Interviewer: The target is the UPF0102 protein BD293_1423 from Rhodobacterales: MRQARNYQAGLAAEASVLRHYLASGHSLLAQRYRGVHGEIDLVLQRGSDVIFVEVKKSRSFDAAALRLGAQQIDRIFQTASEFLGTQPQGQMTPARFDVALVNAHGEVSVLENALAA

The starting design is a 93-residue minibinder: MEPPPSEEEMEEGAEALVEGLIEFLERTGIRITVSRETLRRLARDALEAMVEAEREGGTAEELAEEYAKLLERYGATDLISPRQLLVLLYLSD

Predicted starting complex, target first:
């Protein structure tokens, strides 16, 4: 159990984000990819790049969850590395991590390459 | 209609974010060059900016720009990027 389950609201937010990416020329490689260490909400491709996306339907203010953020980043990296191992170029596959936020009005806001400096 | 966080909730959130920031910096090997009190003030201001953005319908990019200003104000730009700080806030589940 790696993420909280608000199942119906989570599915709607993921669908909105997927539509956003498909409209901008991406194609879907996996939805809710589950590895040994965690889960990634969307895995997409544009050209030779693989894009890992975490989808949040709203901001979290749960203090206990805020404390765990660094561990979740690490689990996302491990899960992404596992996925890349299934790709023809393996760990050499160009990749980035995005965070997609969905506000209360259903509007999608994407922070591309969110783990880069 | 969502009520604003209480002062107690804001303080608890700020302490939790400080703990997350310290853990992030230790895992990345970055030397913490500011006091814990400075981190607490940064964390509190970052949470206030997040709450305000939710109320106004702000974008992730706009919030990241606010975080860049906060990191400069507190002398913390070499510790974490605005994007990384935003990710710490949003990967909580």
């Amino acid at each position: 159990m790696r993420q909280a389950r608000n199942y119906q609201a989570g599915l709607a937010a993921e669908a909105s984000v997927l539509r956003h990416y498909l409209a901008s020329g991406h194609s879907l490689l996996a939805q809710r990819y589950r590895g040994v260490h965690g889960e990634i909400d969307l895995v997409l491709q544009r050209g030779s790049d693989v894009i890992f996306v975490e989808v949040k339907k709203s901001r979290s203010f749960d203090a206990a969850a805020l404390r765990l953020g660094a561990q979740q980043i690490d689990r996302i990296f491990q899960t992404a590395s596992e996925f890349l191992g299934t790709q023809p170029q393996g760990q050499m596959t160009p990749a980035r991590f995005d965070v997609a936020l969905v506000n209360a009005h259903g509007e999608v806001s994407v922070l591309e390459n969110a783990l880069a400096a | 209609m969502e009520p604003p966080p209480s002062e107690e909730e804001m303080e608890e959130g700020a302490e939790a974010l400080v703990e997350g920031l310290i853990e992030f910096l230790e895992r990345t090997g970055i030397r913490i060059t500011v006091s814990r009190e400075t981190l607490r003030r940064l964390a509190r201001d970052a949470l206030e900016a997040m709450v305000e953005a939710e109320r106004e319908g702000g974008t992730a990019e706009e919030l990241a720009e606010e975080y860049a200003k906060l990191l400069e104000r507190y002398g913390a730009t070499d510790l974490i990027s605005p994007r990384q700080l935003l990710v710490l806030l949003y990967l909580s589940d």

How does it sit?

Designer: Binder helix 1 follows the target from F61 to D74, with salt bridges from E19 to target R67 and from R27 to target D74. Helix 2 meets target R59 and F61, and helix 3 reaches the strand at target S109. Helix 4 lays nonpolar side chains against target I73, I76, L101 and L111. All the structures and binding effects here are computed, and it would take experiments to confirm them.

Interviewer: The first step is S92R in the binder. What happens?

Designer: S92, in the tail, rests against target A65 and L66. With arginine, predicted affinity is about the same. Both contacts persist, and gains and losses elsewhere may cancel. The parent sequence, our running best, keeps serine.

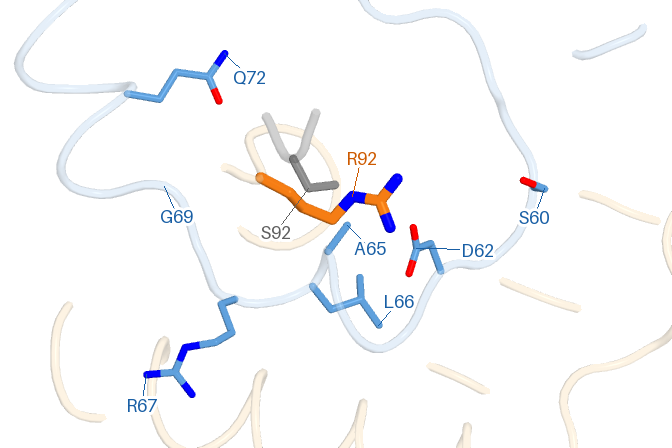
S92R near target A65 and L66, with the old side chain gray, the new one orange and target residues blue. Only one of the repeated predictions is pictured each time, with dashes for its possible hydrogen bonds; only those that persist from model to model count as bonds in the text.

Interviewer: What about E12M?

Designer: E12, in helix 1, only grazes target A63. Methionine is predicted to diminish binding and is dropped. The variant has no reliable placement on the target, so contacts cannot explain the loss.

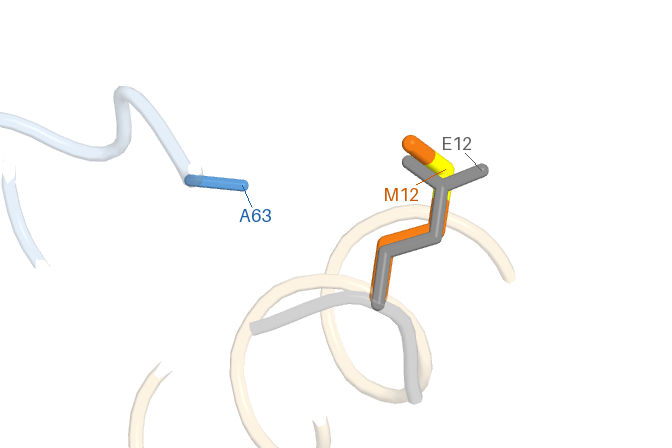
E12M beside target A63.

Interviewer: And G20W, in the same helix?

Designer: G20 lies just within reach of target L66, R67 and A70. Predicted affinity is far lower with tryptophan, and the binding arrangement becomes uncertain. Glycine stays, probably allowing a close approach between helices that a bulky ring would block.

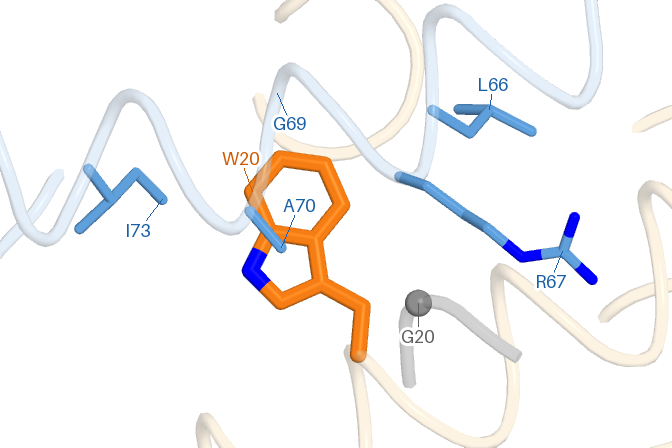
G20W with target L66, R67 and A70.

Interviewer: What does Q84S do?

Designer: Q84, in helix 4, brushes target A114 and L115. Serine comes out behind in the prediction, so glutamine remains. The longer side chain may help seat the target's tail, though there is no dependable structure to check.

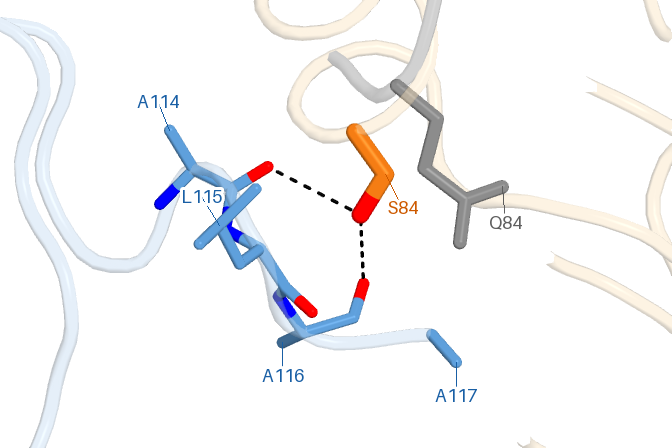
Q84S near target A114 and L115.

Interviewer: How does E19Q fare?

Designer: E19 lies against target R67 and pairs with its charge. Predicted binding is essentially unchanged, and the parent sequence stands. Glutamine keeps the contact without the salt bridge, suggesting that this charge pair contributes little.

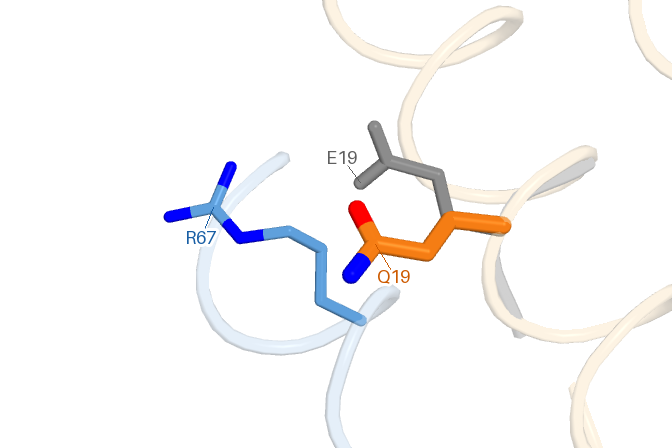
E19Q beside target R67.

Interviewer: What about L86F?

Designer: L86, in helix 4, contacts L111 on a target strand. The substitution is predicted to boost binding and joins the parent sequence. Phenylalanine keeps that contact and also reaches target V99, so the larger ring probably covers this nonpolar surface more fully. Elsewhere, binder E54 gains a hydrogen bond to the backbone of target R59.

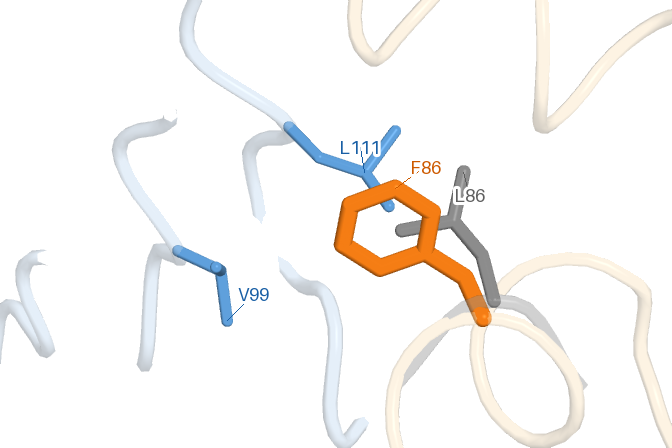
L86F with target V99 and L111.

Interviewer: On that parent sequence, what does E61W do?

Designer: E61, in helix 3, now makes only glancing contact with target S109, V110 and L111. Tryptophan comes out far behind in the prediction and is discarded. The complex is too uncertain to interpret, but the ring may be too bulky beside this strand.

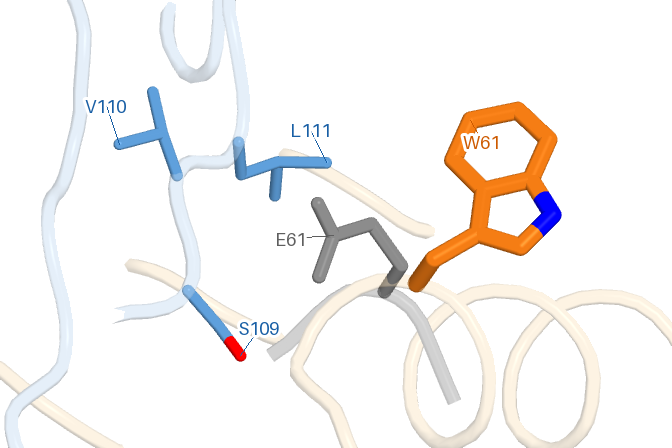
E61W near target S109, V110 and L111.

Interviewer: And E54K?

Designer: Binder E54, in helix 2, touches target S58 and R59 and makes that backbone hydrogen bond. With lysine, predicted affinity is much lower, so glutamate stays. No clear arrangement emerges, although repulsion between lysine and target R59 is plausible.

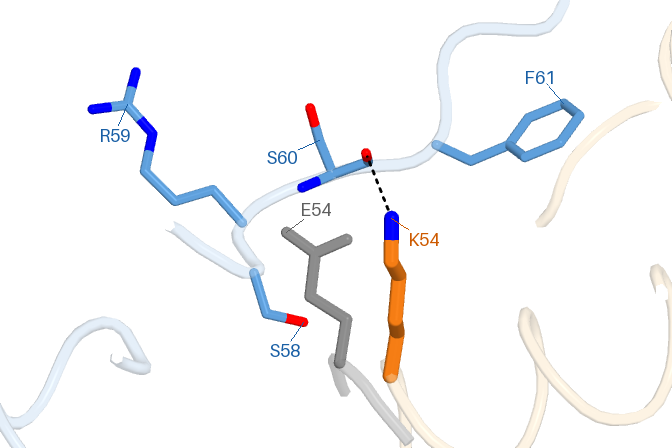
Binder E54K near target S58 and R59.

Interviewer: What happens with F24N?

Designer: F24, in helix 1, leans on target I73. This step is predicted to diminish binding and is not kept. Asparagine finds no lasting target contact, and binder E23 and L88 lose touch with target A70 and G69, respectively. A small polar group probably cannot replace the ring's nonpolar packing.

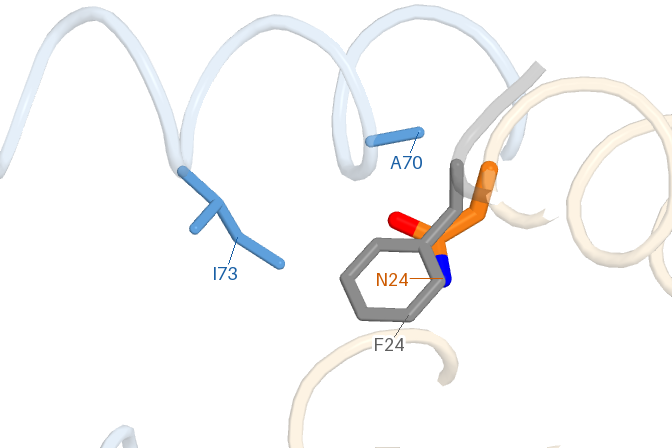
F24N with target A70 and I73.

Interviewer: What does S92R do now that the parent sequence carries L86F?

Designer: Here S92 touches just target A65. Arginine comes out behind in the prediction, and serine stays. R92 keeps that contact and makes a backbone hydrogen bond to target Q72, but its charge sits near target R59. That proximity, not seen in the earlier neutral step, may explain the difference.

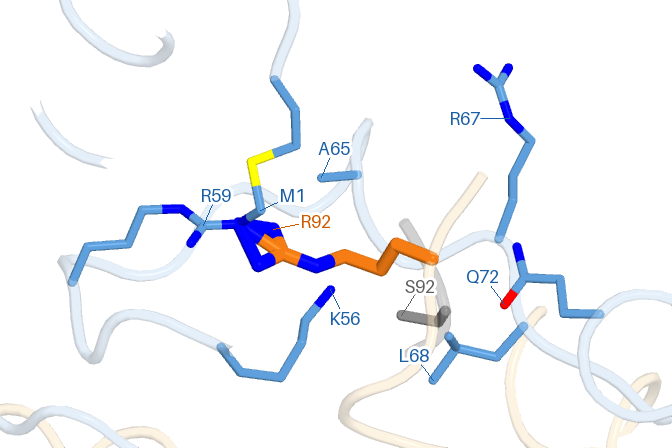
S92R near target R59, A65 and Q72.

Interviewer: And L89I?

Designer: L89, in helix 4, scarcely reaches target L66. Predicted affinity is far higher with isoleucine, which is carried forward alongside L86F. I89 makes a backbone hydrogen bond to target R59, binder M50 and Y90 regain contact with that arginine, and binder L91 reaches target F97. Isoleucine branches closer to the backbone than leucine, so it may act indirectly, changing how the helix end settles.

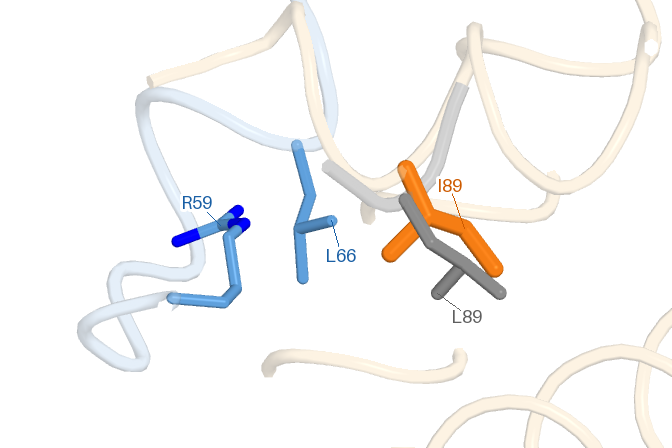
L89I with target R59 and L66.

Interviewer: How does A64V compare?

Designer: A64, in helix 3, sits against target L111. Valine comes out level in the prediction and is not adopted. It touches the same leucine, and its extra bulk finds no new partner.

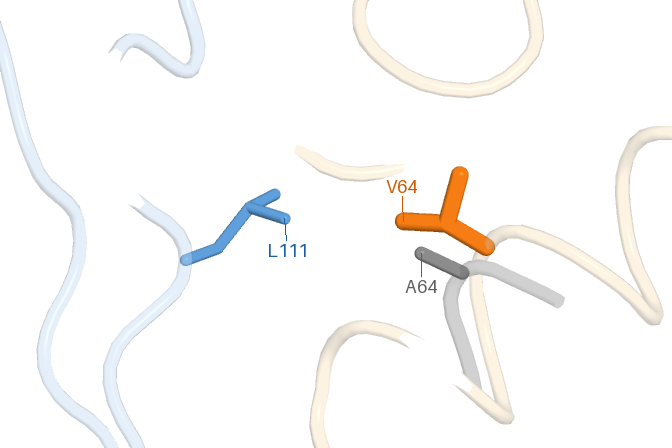
A64V beside target L111.

Interviewer: And A64I?

Designer: This replaces the same alanine against target L111, and predicted binding again hardly moves. Isoleucine holds that contact, while binder A60 loses its backbone hydrogen bond to target S109. The position seems to tolerate larger aliphatic groups without rewarding them, and alanine remains.

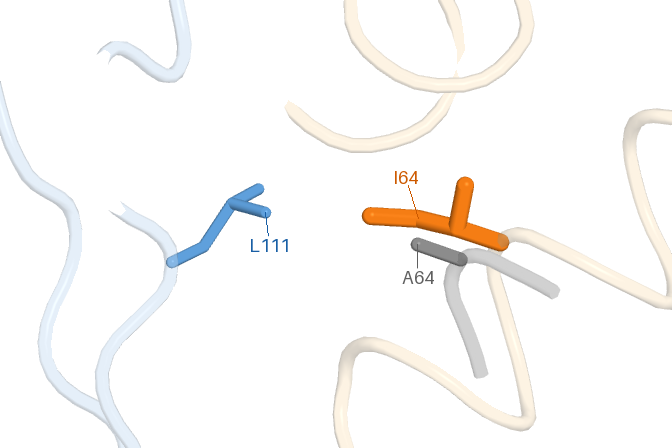
A64I beside target L111.

Interviewer: What does S6T do?

Designer: S6, in the loop before helix 1, has no consistent target partner. Predicted affinity is similar, leaving the parent sequence unchanged. Threonine has no partner either, as fits a position outside the interface.

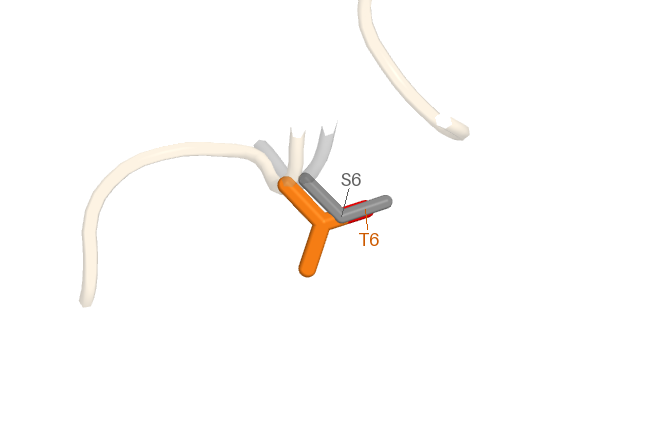
S6T, with no target residue close enough to be drawn.

Interviewer: What about V87A?

Designer: V87, in helix 4, contacts target I73, A114 and L115. Alanine comes out ahead in the prediction and enters the parent sequence. It retains only target A114, but binder Q84 gains target A117, binder E54 gains packing with target R59, and binder L91 trades target F97 for V99. The smaller side chain may let its neighbours fit better.

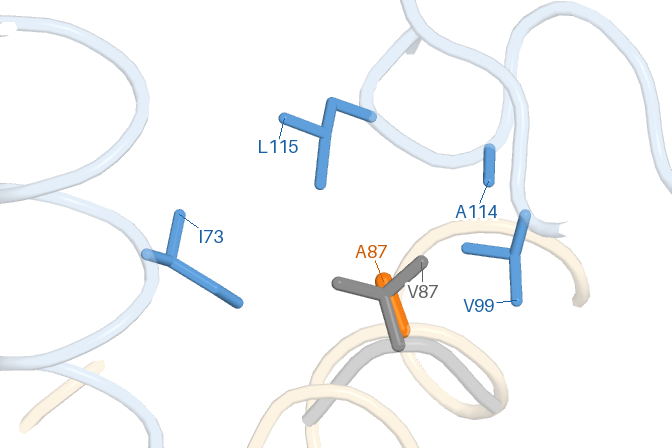
V87A with target I73, V99, A114 and L115.

Interviewer: And E54L?

Designer: Binder E54 rests against target R59. Leucine is predicted to diminish binding sharply and is rejected. It touches target K56, R59 and L101 and forms a backbone hydrogen bond with target A104, yet binder F86 loses target L101 and binder Y90 loses target R59. Taken with E54K, this suggests that negative charge matters beside this basic stretch, and that added contacts do not make up for it.

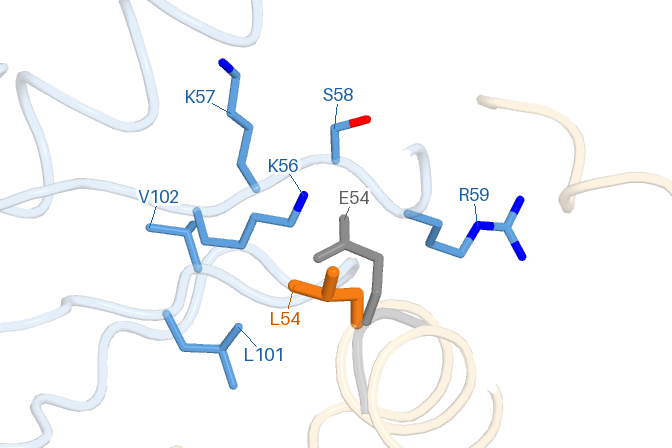
Binder E54L near target K56, R59 and L101, with the old binder laid onto the new pose.

Interviewer: Which design is best overall?

Designer: The one carrying L86F, V87A and L89I, with predicted affinity far higher than at the start: MEPPPSEEEMEEGAEALVEGLIEFLERTGIRITVSRETLRRLARDALEAMVEAEREGGTAEELAEEYAKLLERYGATDLISPRQLFALIYLSD

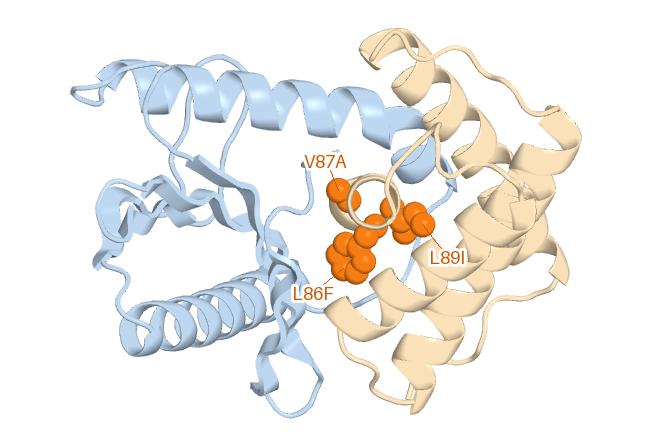
The final complex, with the target pale blue, the binder pale orange and side chains that differ from the start as orange spheres.

Interviewer: So what does this target want from a binder?

Designer: The predictions favor a closely fitted, nonpolar helix 4: an aromatic ring at 86 against target V99, L101 and L111, a small residue at 87, and isoleucine at 89. Binder L88, Y90 and L91 extend that surface, though no step tests them. In helix 1, they favor tiny glycine at 20 and a nonpolar ring at 24 against target I73. In helix 2, they favor glutamate at 54 beside target R59.

They argue against tryptophan at binder positions 20 and 61, methionine at 12, serine at 84, and positive charge near target R59. Binder positions 6, 19 and 64 accept the substitutions tried, with no predicted gain.